Design review of a minibinder against an Akkermansia DUF1311 protein

The target was a DUF1311 domain-containing protein from Akkermansia.

Target sequence: MIFNGKMDIKIRNHMKKKTITVMMAALLGTVFAPAQEPAPVNTPGKEDPELTELTARLDESTGDRAANIVRGELFAYWDRRLNKAYQALMKYYAARSSMIAELKKSQRAWISERDVTLSFYRLCLKGGNAEVVEDGWFNVNALSLEISLIKDRCLLLEDLLVLVKDNEL

Starting binder: SEEAQFEETARILEEGLELLEEDDDDEDSEELQDSTIGLAFAIIYTFASMGDRFSGFADRLRAVQSARRLRRL

Here is the predicted structure of the unmutated complex.
């Protein structure tokens, strides 16, 4: 009885999570549909088609709403890519526990610095007055900084992985 | 209407955030949580210009993400 009750609760919570994830995807799909017309793409210098497409869509967007849709996708893109870069380094050092410990230490420090930087930046946008209510303008500026911080960290970890692999370090 | 879409979006985000803030150590749900967090950020940033309520959601989601990143270390 008690064990079966716990199993039932877990299944219900998993189904709730799946349902809300589907609803979230539907929200983005509804908002994305008019903005998904692809331009013919021949964008030099980049080898990731998803990033190339997002960059082109941001450059071509007109108005704040269209640009914010692309900014949301850029944030999700860089967040996924950063996670992949970090896990690739974890895998590369899997047999060397001291290197794993140092990588974790570096990532923890970056997370803390990012959070403090964003907190300070948001205060700057308020003119130093914490009681100022954040509006859409604040969120766009804070979002743009957060995308930049995630991208910079991602590229650093990717460059590091290339370096250590190429030199067998 | 824009107001109706805003309220439905806020409700979906609130429900999603409550589920993400729950103490859930299920390894099988890790991929689903990553997807949910990514979608939630995409929604928040898509609607960022529409209201202050979404900045509150962004703060909560960043806290969840930071906790998950630290846990995954």
């Amino acid at each position: 009885m008690i064990f079966n009750g716990k199993m039932d609760i877990k299944i219900r919570n998993h189904m709730k999570k799946k349902t809300i994830t589907v609803m979230m995807a539907a929200l983005l799909g509804t908002v994305f549909a008019p903005a998904q017309e692809p331009a013919p793409v021949n964008t030099p210098g980049k080898e990731d088609p998803e990033l190339t497409e997002l960059t082109a869509r941001l450059d071509e967007s007109t108005g704040d709403r269209a640009a914010n849709i692309v900014r949301g996708e850029l944030f999700a893109y860089w967040d996924r890519r950063l996670n992949k870069a970090y896990q690739a380094l974890m895998k590369y050092y899997a047999a060397r526990s001291s290197m794993i410990a140092e990588l974790k230490k570096s990532q923890r420090a970056w997370i803390s610095e990012r959070d403090v930087t964003l907190s300070f930046y948001r205060l700057c946008l308020k003119g130093g007055n914490a009681e100022v209510v954040e509006d859409g303008w604040f969120n766009v500026n804070a979002l743009s900084l957060e995308i930049s911080l995630i991208k910079d960290r991602c590229l650093l970890l990717e460059d590091l992985l290339v370096l250590v692999k190429d030199n067998e370090l | 209407s824009e107001e109706a879409q805003f309220e439905e979006t806020a409700r979906i985000l609130e429900e999603g955030l409550e589920l993400l803030e729950e103490d859930d150590d299920d390894e099988d749900s890790e991929e689903l949580q990553d997807s949910t967090i990514g979608l939630a950020f995409a929604i928040i940033y898509t609607f960022a210009s529409m209201g202050d309520r979404f900045s509150g959601f962004a703060d909560r989601l960043r806290a969840v993400q930071s906790a998950r990143r630290l846990r995954r270390l």

All structures here were predicted, and every outcome rests on a computed score for the interface rather than on a measurement.

Round 1 made the edits D59E and R69Y in the binder's third helix. The starting design could not be placed reliably on the target, so the old contacts were unknown. The variant was predicted to bind more tightly, and both edits were kept. Tyr69 hydrogen-bonded to target Asp79 and lay against Leu82, Asn83, Trp110 and Ile111, while Glu59 found no steady partner. An uncharged side chain probably suited this partly nonpolar patch, though the edits were not tested separately.

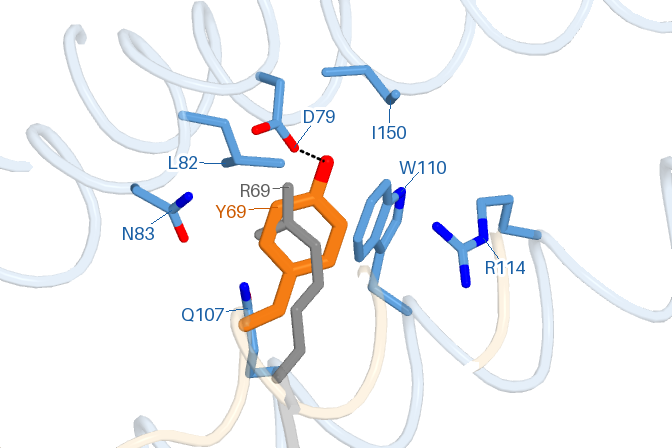
R69Y, with the old side chain gray, the new one orange and target residues, including Asp79, Leu82 and Trp110, blue. Throughout, dashed lines are the polar contacts of just the one model drawn; the text goes by what most predictions agree on, which may be fewer bonds.

Round 2 tried L32I and I43F in the second helix. Leu32 had rested against target Lys17, Lys18 and Thr21, and Ile43 against Met24 and Leu28. The pair was far inferior by the score and was dropped. No reliable pose emerged; since both edits preserved hydrophobicity, shape or bulk may have been the problem.

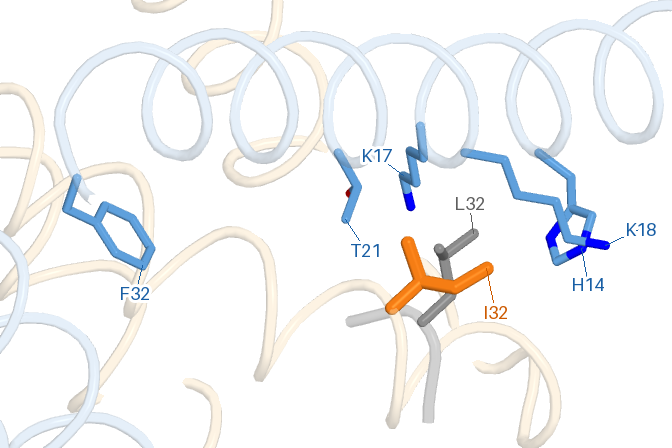
L32I beside target Lys17, Lys18 and Thr21.

Round 3 combined L39E with Y69R. Leu39 had touched target Thr21, Met24 and Ala25, and Tyr69 the patch around Trp110. Predicted binding was weaker, so neither edit stayed. The binder shifted: Glu39 met target Leu28, and Arg69 formed a salt bridge with Asp79 but sat near the like-charged Arg114. Either that repulsion or a carboxylate against a nonpolar surface could explain the loss.

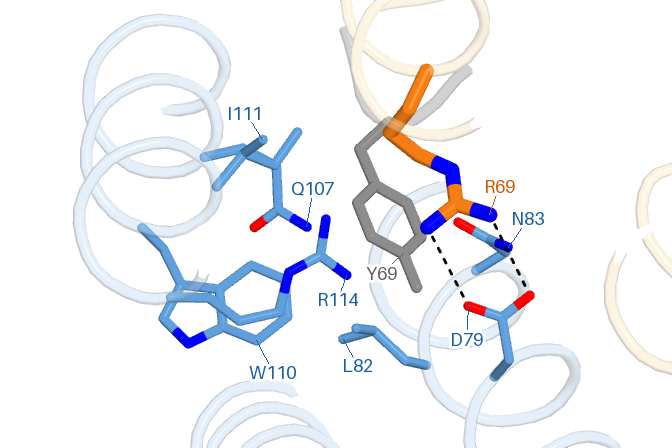
Y69R among target Asp79, Trp110 and Arg114.

Round 4 introduced D34R and R62H. Asp34, in the second helix, had no steady contact; Arg62, in the third, had touched target Leu118 and paired with Glu146, close to Arg122. Far superior by the score, this became the best design so far. Arg34 formed a salt bridge with target Asp79 despite the nearby Arg80, which paired with binder Glu31. His62 hydrogen-bonded to target Asp115 and Glu146. Both edits plausibly improved the charge match, one adding an attraction and the other removing a repulsion.

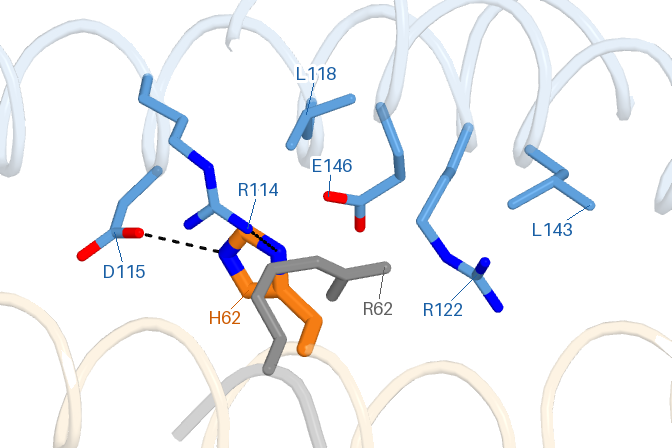
R62H near target Asp115, Leu118, Arg122 and Glu146.

Round 5 made Q33E and Y45N in the second helix. Gln33 had lacked a steady partner, while Tyr45 had lain against target Asn139 and Leu143, with backbone hydrogen bonds. The design was predicted to bind more tightly, and both edits were carried forward. Glu33 formed a salt bridge with target Lys17, and Asn45 settled among Asn68, Asn139 and Val140. The added charge pair, a better fit among polar neighbors, or both may have helped.

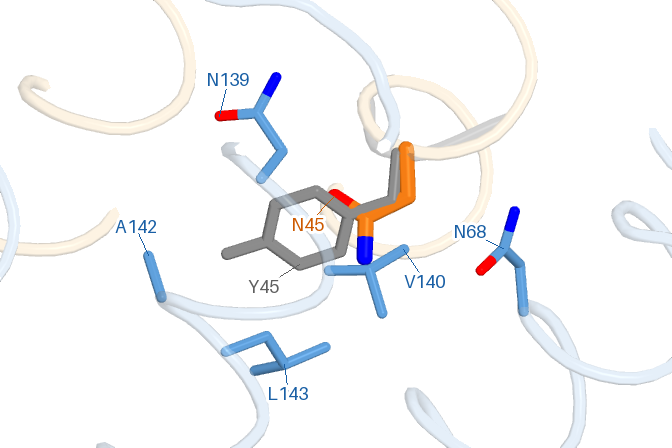
Y45N with target Asn68, Asn139, Val140 and Leu143.

Round 6 applied E33Q and R34D to the residues paired with target Lys17 and Asp79. Predicted binding became much weaker, and the edits were discarded. Gln33 held no steady contact, Asp34 faced the like-charged target Asp79, and binder Glu31 lost its bridge to target Arg80. Charge pairing along this helix appeared to matter.

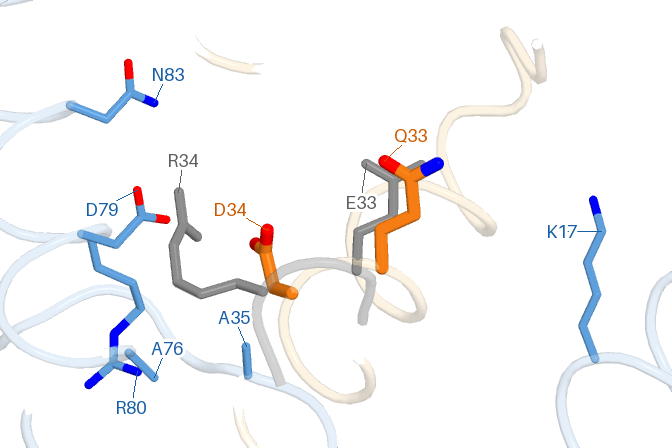
R34D and E33Q with target Lys17, Asp79 and Arg80.

Round 7 tested H62M and Y69S. His62 had contacted target Leu118 and Glu146, and Tyr69 had contacted Asp79, Leu82, Trp110, Ile111 and Arg114. The variant was about level by the score and was not adopted. Met62 leaned on target Leu118 and Arg122, while Ser69 touched Ile111 and hydrogen-bonded to Arg114. Neither ring seemed essential, although new hydrogen bonds elsewhere may have compensated.

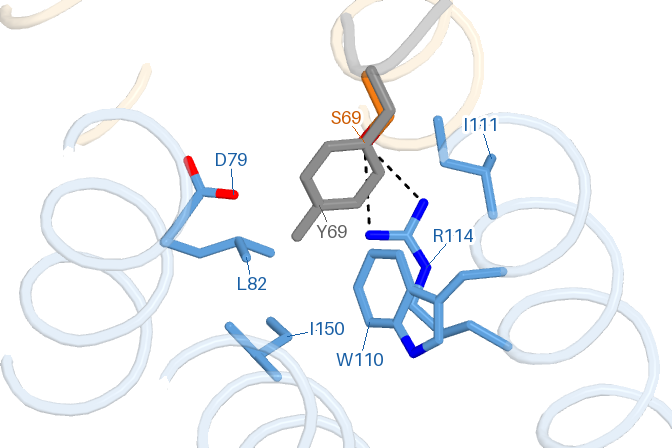
Y69S near target Asp79, Trp110, Ile111 and Arg114.

Round 8 paired S29H with A42V in the second helix. Ser29 had hydrogen-bonded to target His14, and Ala42 had sat against Leu28 and Asn68. By the score the result was far inferior, and it was set aside. The binder could no longer be placed with confidence, perhaps because one or both larger side chains lacked room.

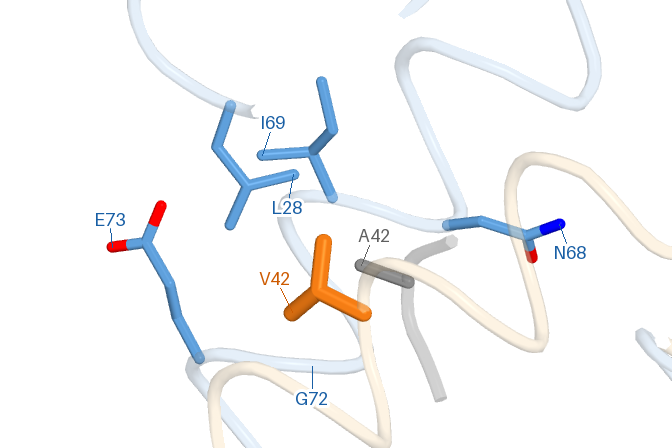
A42V beside target Leu28, Asn68 and Ile69.

Round 9 made R34D and N45Y. Arg34 had paired with target Asp79, and Asn45 had touched Asn68, Asn139 and Val140. This variant was predicted to bind far more weakly and was dropped. Tyr45 reached target Asn139, Ala142 and Leu143, while Asp34 again sat near Asp79. The edit shared with round 6 pointed to charge repulsion, without clearing the tyrosine.

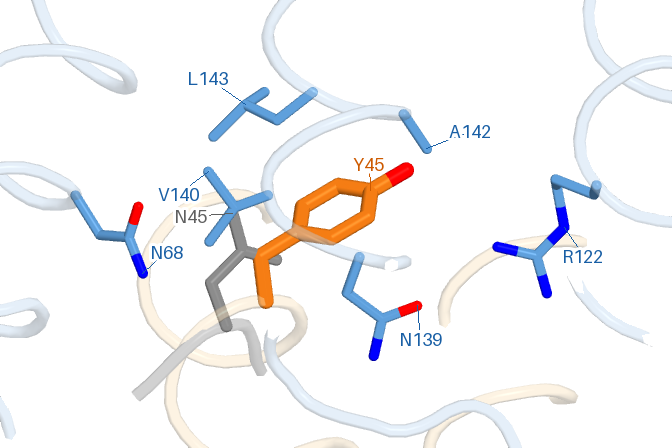
N45Y among target Asn68, Asn139, Ala142 and Leu143.

Round 10 tried T36Q and R72Y. Thr36 had hydrogen-bonded to target Thr21 and touched Met24; Arg72, ending the third helix, had formed a salt bridge with Asp79. The design was far inferior by the score and was not kept. Gln36 retained both partners, but Tyr72 only grazed target Gln87, making the lost salt bridge the likelier cause.

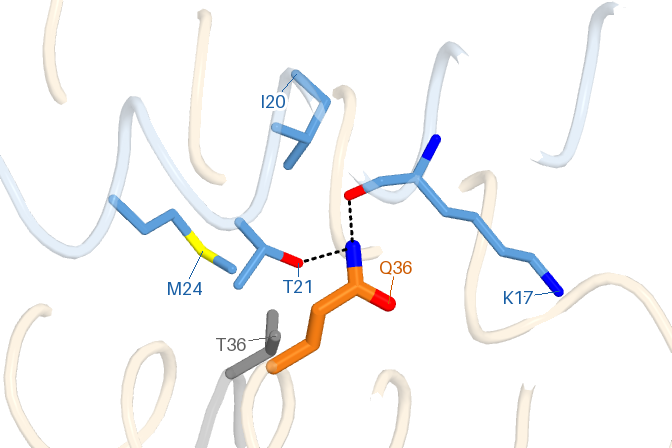
T36Q beside target Thr21 and Met24.

Round 11 combined R34D and Y69R, replacing a salt bridge and a hydrogen bond to target Asp79 along with the packing around them. Much weaker binding was predicted, and the best design so far stood. Arg69 paired with target Asp79 and Glu146 but lay near Arg114, while Asp34 again faced Asp79. The new bridges apparently could not offset the like-charge contacts and lost pairings.

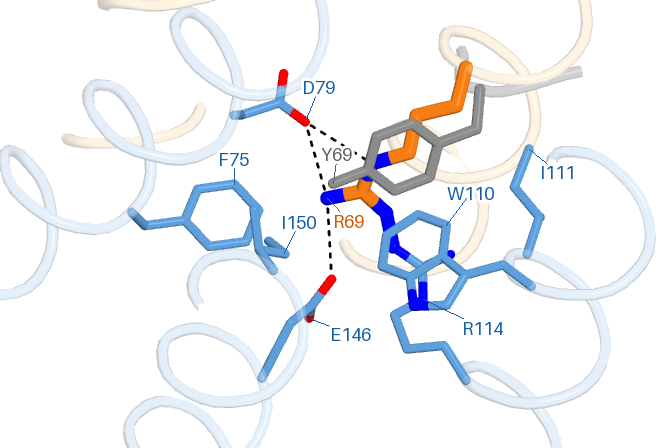
Y69R with target Asp79, Arg114 and Glu146.

Round 12 made E15Q in the first helix and F41G in the second. Glu15 had touched target Ile20, and Phe41 had packed against Phe75 and Leu143. The pair proved far inferior by the score and was discarded. Gln15 kept its contact, whereas Gly41 barely reached target Gly72 and Leu143. Losing the ring probably cost packing, and glycine may also have loosened the helix.

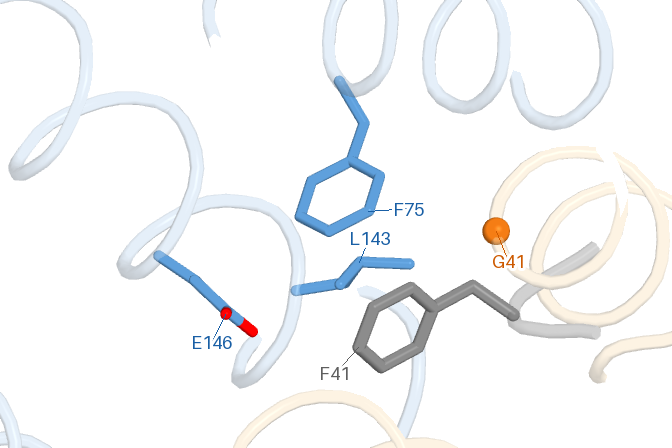
F41G near target Phe75, Leu143 and Glu146.

Round 13 tested I37N and L73D. Ile37 had lain against target Phe75, and the binder's terminal Leu73 against target Gln107, Arg108 and Ile111. The variant was predicted to bind much more weakly and was dropped. It had no dependable pose, possibly because polar groups had replaced two hydrophobic contacts.

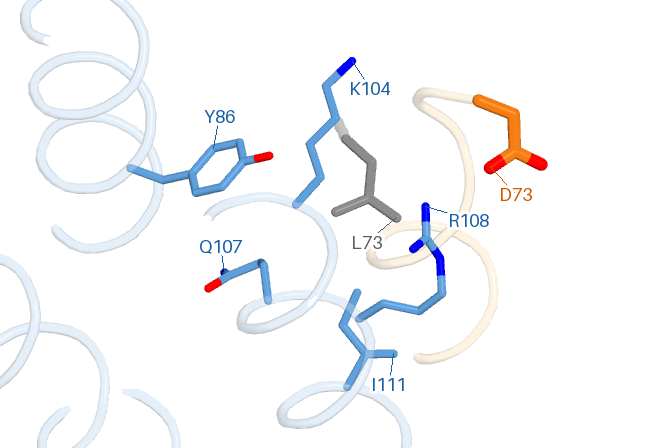
L73D, overlaid on the earlier design's pose, with target Gln107, Arg108 and Ile111.

Round 14 applied I37A and I44T to second-helix isoleucines that had touched target Phe75 and Asn139, respectively. The result was far inferior by the score, so both isoleucines stayed. With no reliable placement there were no new contacts to read, but reduced nonpolar bulk was a plausible cause.

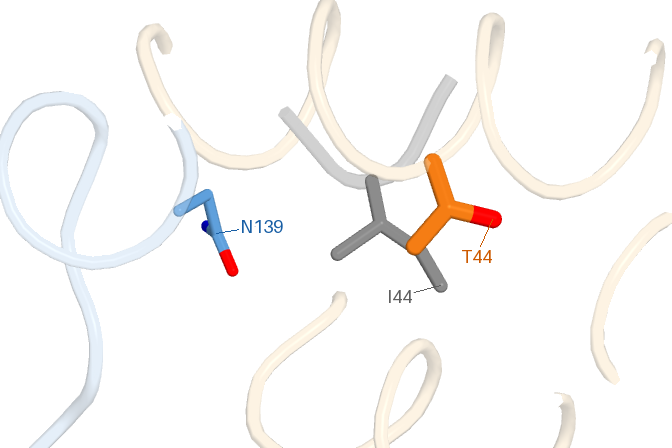
I44T beside target Asn139.

Round 15 joined T9S with L73K. Thr9, in the first helix, had touched target Leu27, and Leu73 the patch around Arg108 and Ile111. Predicted binding was far weaker, and neither edit was retained. The pose was uncertain. Lysine may have been unwelcome beside target Arg108, though the lost threonine methyl could also have mattered.

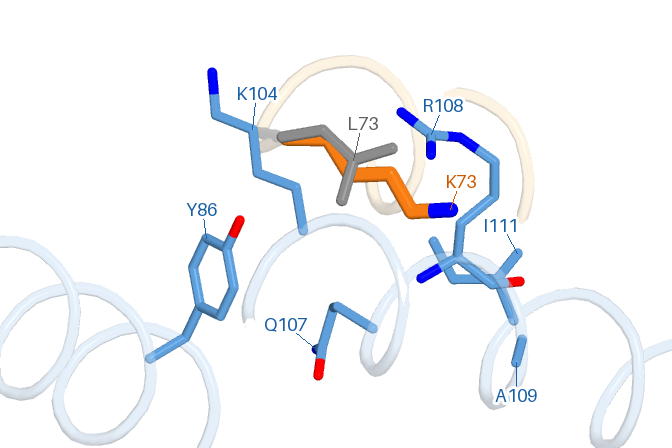
L73K, overlaid on the earlier design's pose, with target Lys104, Arg108 and Ile111.

Round 16 made A42R and S66A. Ala42 had rested against target Leu28 and Asn68, and Ser66 had hydrogen-bonded to Asp115. Far inferior by the score, the variant was set aside. It gave no trustworthy pose. As in round 8, crowding at binder position 42 was plausible, and alanine could not supply the serine's hydrogen bond.

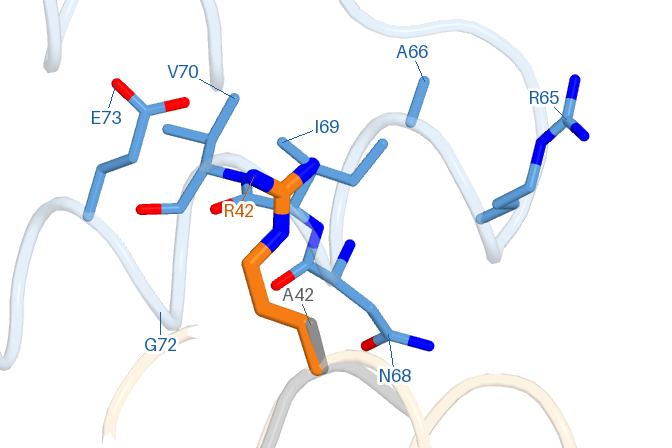
A42R, overlaid on the earlier design's pose, with target Asn68, Ile69 and Gly72.

Round 17 tried N45S and T46Q. Asn45 had touched target Asn68, Asn139 and Val140, while Thr46 had touched Arg65 and hydrogen-bonded to Asn68. The design was predicted to bind more weakly and was not kept. Ser45 reached only target Asn68, while Gln46 kept its partners and added Leu28 and a hydrogen bond to the Arg65 backbone. Lost packing at position 45 may have outweighed those gains.

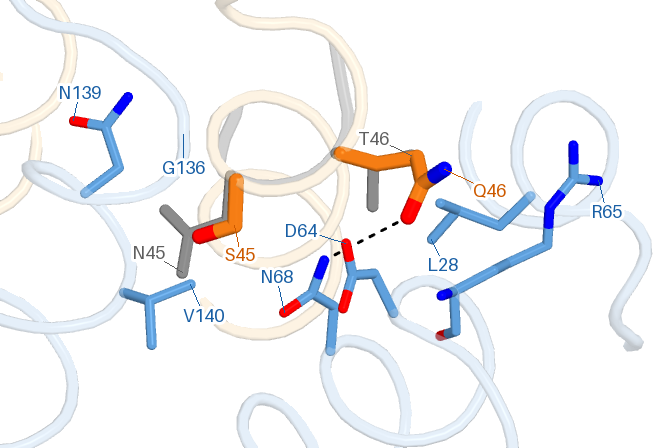
N45S and T46Q with target Leu28, Arg65, Asn68 and Asn139.

The best design overall came from round 5 and carried Q33E, D34R, Y45N, D59E, R62H and R69Y. It was far superior to the start by the score and had a confidently predicted interface.

Final binder: SEEAQFEETARILEEGLELLEEDDDDEDSEELERSTIGLAFAIINTFASMGDRFSGFAERLHAVQSARYLRRL

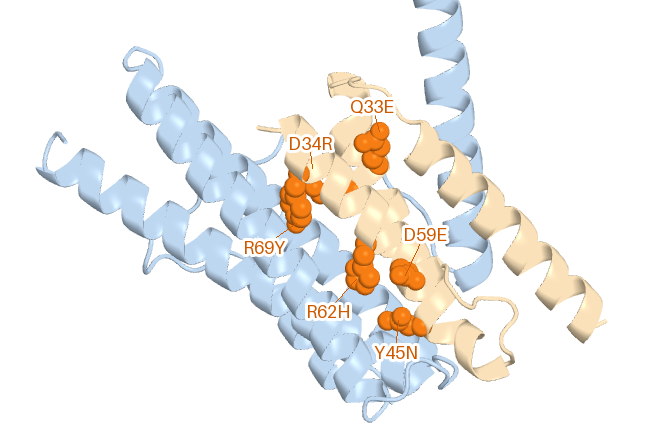
The final complex, with the target pale blue, the binder pale orange and side chains that differ from the start as orange spheres.

The predictions favored a binder whose second and third helices matched the target's charges: Arg34 and Arg72 toward target Asp79, Glu31 toward Arg80, and Glu33 toward Lys17. They also favored hydrophobic packing, with binder Ile37 and Phe41 on target Phe75, binder Leu32, Leu39 and Ile43 along the target helix bearing Thr21 and Met24, and binder Leu73 by target Ile111. Asparagine suited binder position 45, and positions 62 and 69 accepted histidine with tyrosine or methionine with serine.

Because edits always came in pairs, these single-position preferences remain inferences. On the binder, the predictions argued against aspartate at 34, arginine at 69, larger side chains in place of Ala42, and shrinking the hydrophobic contact residues or making them polar.